Designing a nanobody against an archaeal MBL fold metallo-hydrolase

A phenylalanine at the end of a helix is the only aromatic residue in this site on an archaeal MBL fold metallo-hydrolase. Around it, helices and loops present small nonpolar side chains among many lysines and glutamates. The binder is a nanobody, with loops CDR1, CDR2 and CDR3 carried on a framework. All structures and binding outcomes here are computer predictions, not measurements.

Target sequence, possibly one domain of the protein: MEEELSLIVNLRGELIVVSGCSHRGVVNTVKYAMAVTGVPNVRAVIGGLHLMIFSEKRVARTIEELAKLEVKEFYIGHCTGEKAIKQFKSAFGEVVHRTKSGMVITL

Starting nanobody: QVQLVESGGGLVQAGGSLRLSCAASGITFSLSIMAWYRQDPGKQRALVARITSEGSTLYDDSVKGRFTISRDNAKNTVHLQMNSLKPEDTAVYYCNAWSSELVASYWGQGTQVTVSS

Here is the predicted structure of the unmutated complex.
């Protein structure tokens, strides 16, 4: 089993969680970040999310859990999958951004 | 058939208040994420406030402290209490429901809010 790496940044009392293609799932990664830092506010989740292999219903449940965590913005890449990105946009709207090479994110 | 019916919009003077209401049918409301969006001419709809099935809320920074989103699962309604209104708050406001059961987003017809200076 390969270890997964995540970057957690505390920016002015809000978390930025940068996750690679995570086997443990984005929800668990965000919850872990909140627990280890003691910071309850999540400004952004950035990464591949690795949702393309999951059913439509499983992605919907992931969306519900991220909404409960009150994540403000999403910067999500190709590992997420086009179908899952469409579901994120339907649920969260304009706060869902596609990532691309060389992208600059200003928070 | 999913229906979202908004009410409560209108004309109000700056500093005033309005309460928007949205009645939902055709979804399992208690399991849906409910939201209010606004649309300015020539722009995409932007989130104003969102409330999850468990009551977690998220507000756009421009309305935080002035607007309150709430839900009544017994009546299948979501509300937006809009206090200390400013002319900048003038827009069409839309009720939105995201249904995890149907894996789809639904929209009301919109209600105009106009804040005069």

Numbering runs sequentially along each chain and follows no antibody scheme. At the start, the binder's CDR2 lies against target A67, K68, E70, K72 and the phenylalanine, F92, while CDR3 covers the helical surface around target A60 and S90. Each design is built on, and compared with, the best so far, called the incumbent.

1. With S105G in CDR3, predicted binding is weaker. The serine hydrogen bonds to the backbone of target S90, whereas glycine keeps no steady contact. Losing the hydroxyl probably explains this, and glycine may also loosen the loop. The starting design remains the incumbent.

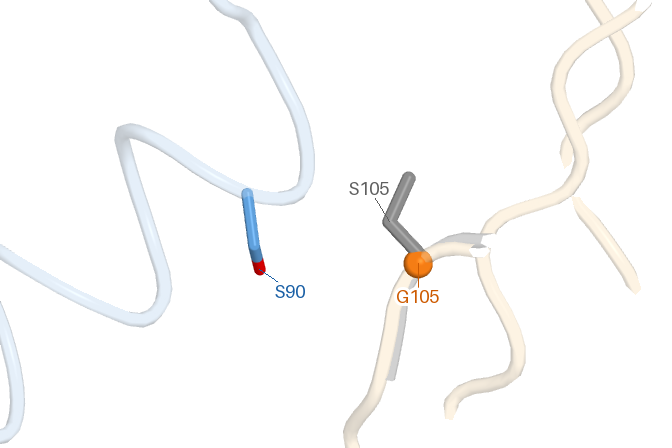
S105G beside target S90, with the old side chain in gray, the new in orange and target residues in blue, as in all close-ups. These views use one predicted model apiece and draw its polar contacts as dashes; the description keeps to bonds found in a majority of the models.

2. W98L, also in CDR3, is predicted to diminish binding greatly. The tryptophan lies across target A60, I63, S90 and A91 and hydrogen bonds to S90. With leucine, the nanobody cannot be placed reliably on the target. Leucine is hydrophobic too, but probably too small to cover this patch.

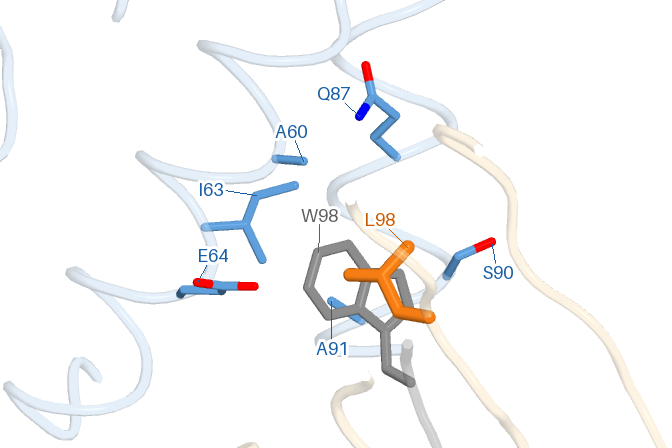
W98L with target A60, I63, E64, Q87, S90 and A91.

3. T57V and L58V together in CDR2 make predicted binding stronger. Binder T57 only grazes target E70, but V57 hydrogen bonds to it through its backbone. V58 packs against both target E70 and K72, where leucine meets only K72. Elsewhere, the binder's L47 backbone gains a hydrogen bond to target E94, its R50 gains one to the F92 backbone, and its D61 forms a salt bridge with K72. CDR2 and the framework appear to settle closer, though this design cannot say which substitution is responsible. Both enter the new incumbent.

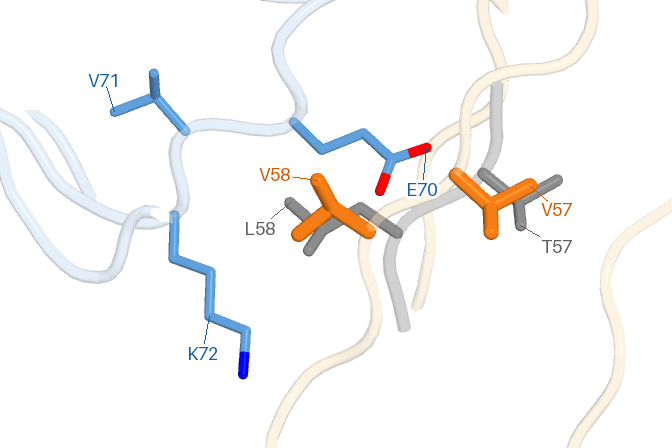
L58V and T57V with target E70, V71 and K72.

4. The reversal V57T leaves predicted binding about the same. Threonine keeps the hydrogen bond to target E70, which uses the binder's backbone and needs no particular side chain. This points to L58V as the source of the previous gain. The incumbent retains V57.

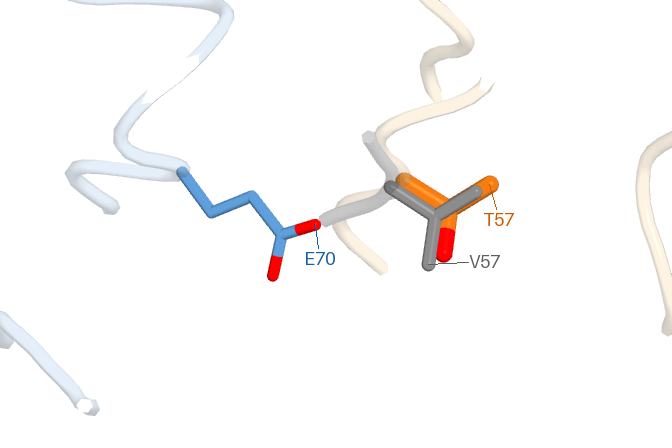
V57T beside target E70.

5. Predicted binding is far weaker with R50K and S56A in CDR2. In the incumbent, binder R50 packs against target F92 and bonds to its backbone, while binder S56 bonds to the K68 backbone and touches K68 and E70. The variant has no dependable binding mode. Lysine keeps the charge but lacks arginine's flat guanidinium group, and alanine lacks the hydroxyl; either loss could matter.

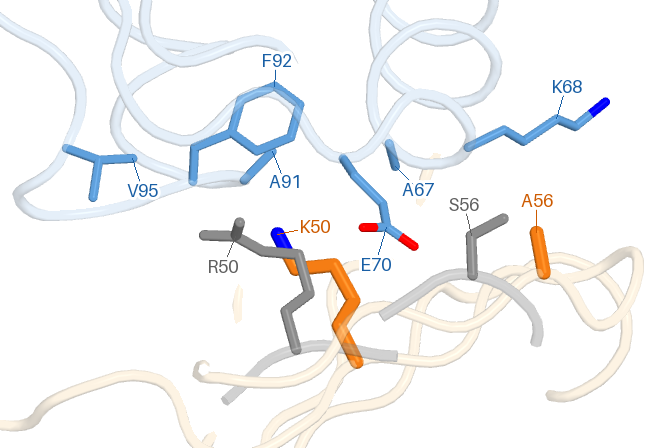
R50K and S56A with target A67, K68, E70, A91, F92 and V95.

6. S32G in CDR1 is predicted to boost binding. The serine has no steady contact and glycine only brushes target E64, so the benefit seems indirect. Binder I33 now packs against target A67, binder W98 reaches E64, and binder R50 moves its hydrogen bond from the backbone of F92 to that of V71. Glycine may give the loop room or freedom to sit closer to the helix. This design becomes the incumbent.

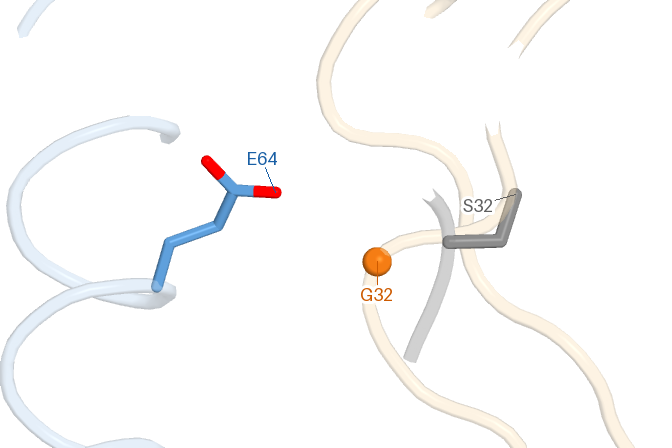
S32G near target E64.

7. R50I in CDR2 makes predicted binding much weaker. The arginine rests against target F92 while bonding to the V71 backbone, and with isoleucine no convincing complex emerges. A short, branched hydrocarbon cannot donate that hydrogen bond and probably lacks the reach to fill the space.

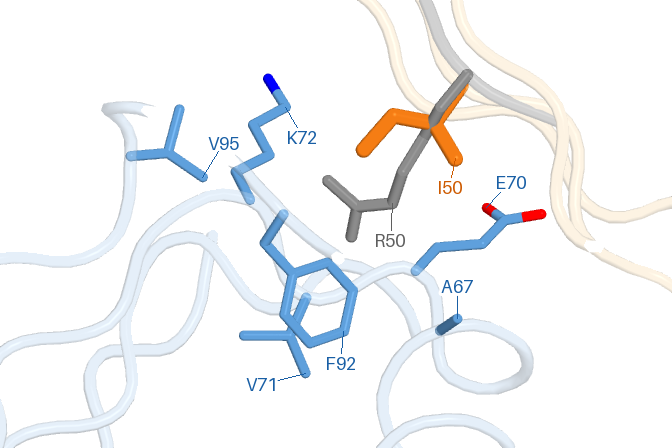
R50I laid onto the earlier design's pose, with target A67, E70, V71, K72, F92 and V95.

8. W98L, now made on the newer incumbent, is again predicted to diminish binding sharply. Here the tryptophan spans target A60, I63, E64, S90 and A91, and leucine once more leaves the placement uncertain. The gains in CDR1 and CDR2 evidently cannot make up for the broad ring.

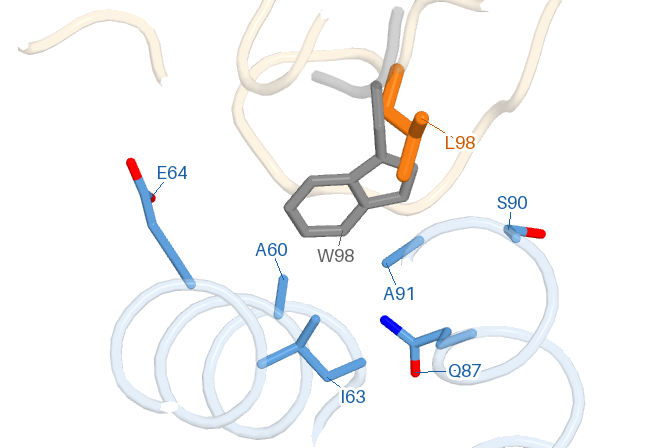
W98L with target A60, I63, E64, Q87, S90 and A91.

9. Predicted binding hardly changes with E54S in CDR2. The glutamate packs against target K68 and forms a salt bridge with it, while serine scarcely reaches it. Surface ion pairs often contribute little because water solvates the separate charges well, which may be the case here. E54 stays.

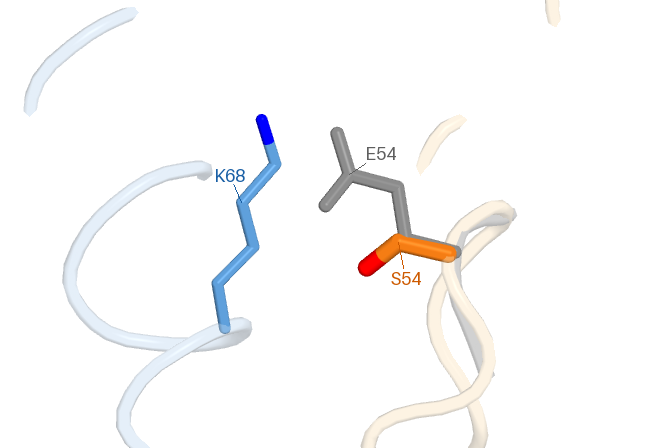
E54S beside target K68.

10. S56A alone leaves predicted binding essentially unchanged. Alanine gives up the hydrogen bond to the backbone of target K68 but still packs against K68 and E70, which seems to suffice. This makes R50K the likelier cause of the loss in design 5, although the incumbent has changed since then. S56 is kept.

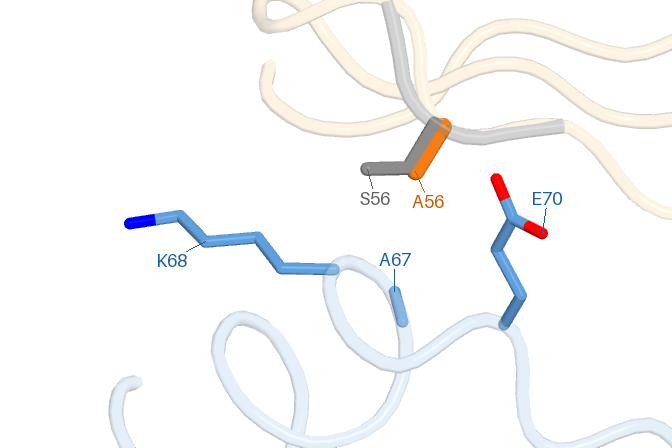
S56A with target A67, K68 and E70.

11. Combining V58N in CDR2 with S105T in CDR3 gives far weaker predicted binding. Threonine preserves the bond to the backbone of target S90. Asparagine trades valine's packing against target E70 and K72 for a hydrogen bond to the E70 backbone. Binder R50 also loses its bond to target V71, and binder D61 loses a salt bridge that the incumbent makes with target R43. Suspicion falls on the polar residue at 58, but neither substitution is tested alone.

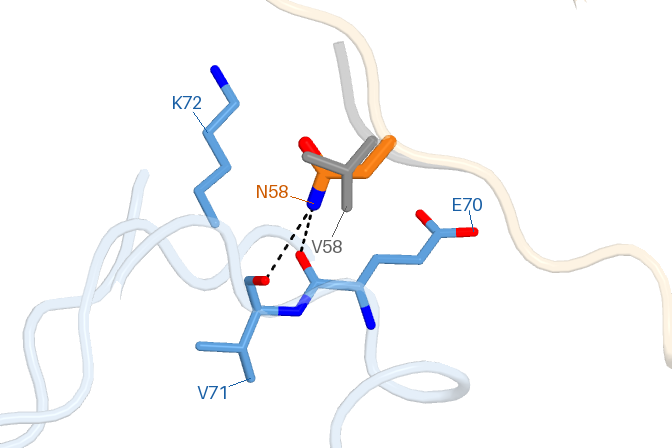
V58N with target E70, V71 and K72.

12. E101W and V103E, both in CDR3, are together predicted to diminish binding. The backbone of binder E101 hydrogen bonds to target K57, whereas tryptophan finds no lasting contact. Binder V103 packs against target E56 and Q87; glutamate loses Q87 and puts a negative charge beside E56. The missing bond and the repulsion are both plausible causes.

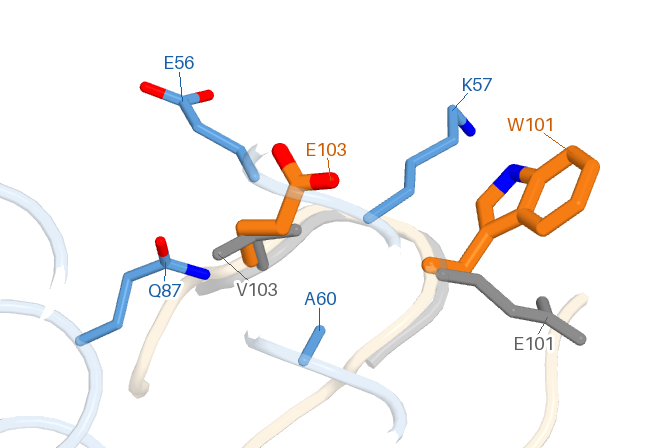
V103E and E101W with target E56, K57, A60 and Q87.

13. With V58I in CDR2 and S100I in CDR3, predicted binding is weaker. I58 meets target E70 and K72 just as valine does, yet the salt bridge from binder D61 to target R43 disappears. I100 packs against target A60, R61 and E64 but cannot make serine's hydrogen bond to E64, and binder W98 loses touch with E64 as well. The added hydrophobic contact apparently fails to repay these losses.

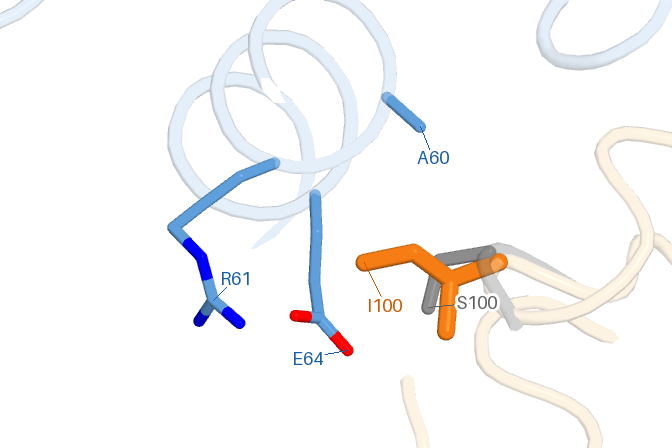
S100I with target A60, R61 and E64.

14. E54N in CDR2 has little effect on predicted binding. Asparagine still packs against target K68, without the salt bridge, and binder W98 and S100 cease to pack against target E64. As with serine at 54, the charge appears dispensable. The incumbent is unchanged.

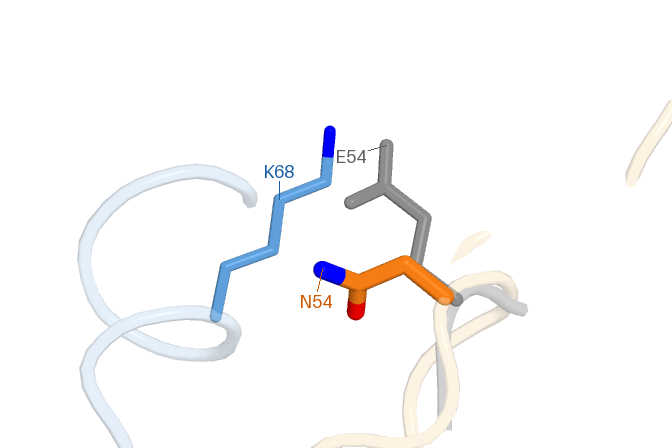
E54N beside target K68.

15. S105P in CDR3 is predicted to diminish binding. Proline rests against target S90 but cannot hydrogen bond to its backbone. Flexible glycine and rigid proline both fare worse here, which suggests that the missing hydroxyl is the common cause.

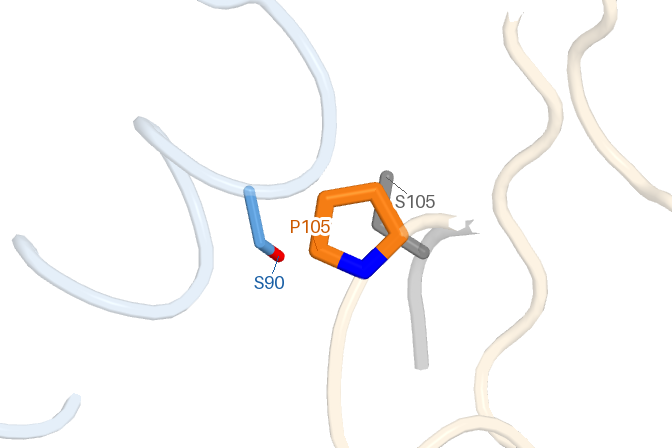
S105P beside target S90.

16. Predicted binding is weaker when V58I is paired with S100N. Asparagine keeps both the hydrogen bond and the packing that serine has with target E64, and I58 still meets target E70 and K72. Binder D61 again loses target R43, as in both earlier designs that replace V58. The extra bulk at 58 may nudge the framework away, though S100N cannot be excluded as a cause.

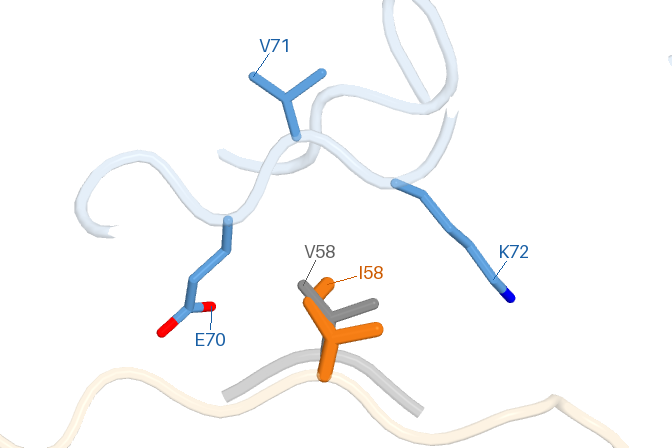
V58I with target E70, V71 and K72.

17. V57T in CDR2 with A104S in CDR3 leaves predicted binding about level. The backbone bond from binder position 57 to target E70 persists, and neither alanine nor serine at 104 engages the target steadily. With no contact gained or lost, little change is reasonable. Neither substitution is carried forward.

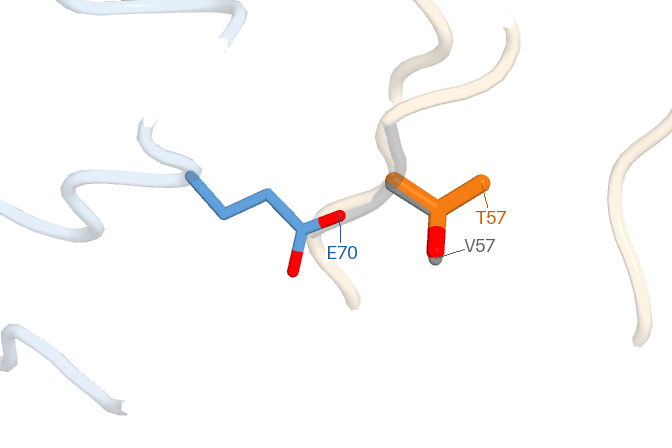
V57T beside target E70.

18. I33Y in CDR1 is predicted to diminish binding severely. Tyrosine keeps isoleucine's packing against target A67 and adds a hydrogen bond to the A91 backbone. However, binder R50 abandons target V71 to pack against A67 and bond to its backbone. Framework Y37 loses its bond to the backbone of target F92, and framework L47 its bond to target E94. The large ring probably crowds R50 and disturbs the neighboring framework, costing more than its new bond provides.

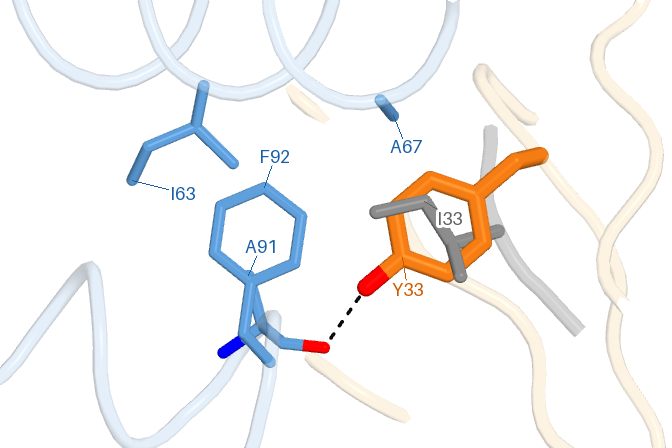
I33Y with target I63, A67, A91 and F92.

The best design overall is design 6, which carries S32G, T57V and L58V. Its predicted binding is far stronger than that of the starting nanobody, and its interface is modelled with confidence.

Final nanobody: QVQLVESGGGLVQAGGSLRLSCAASGITFSLGIMAWYRQDPGKQRALVARITSEGSVVYDDSVKGRFTISRDNAKNTVHLQMNSLKPEDTAVYYCNAWSSELVASYWGQGTQVTVSS

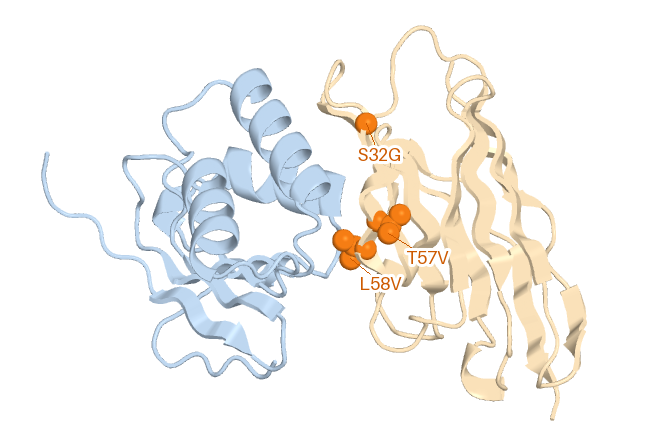
The whole final complex, with the target in pale blue, the binder in pale orange and the side chains that differ from the start as orange spheres.

For this target, the predictions favor two large anchors in the binder: tryptophan at 98, covering the helical patch of target A60, I63, S90 and A91, and arginine at 50, lying against target F92 and reaching the V71 backbone. Around them they favor compact side chains: glycine at 32, isoleucine rather than tyrosine at 33, and valine at 58 against target E70 and K72. Serine at binder 105 supplies a useful hydrogen bond to the S90 backbone. Support for keeping binder S100, E101 and V103 is less direct, since they change only in paired substitutions.

The predictions also favor preserving the framework contacts, from binder Y37, L47 and D61 to target F92, E94, R43 and K72. Binder positions 54, 56, 57 and 104 tolerate the modest changes tried. What they disfavor is shrinking either anchor, removing the hydroxyl at 105, placing a bulky ring at 33 and, more tentatively, putting a larger or polar residue at 58 or an acid beside target E56.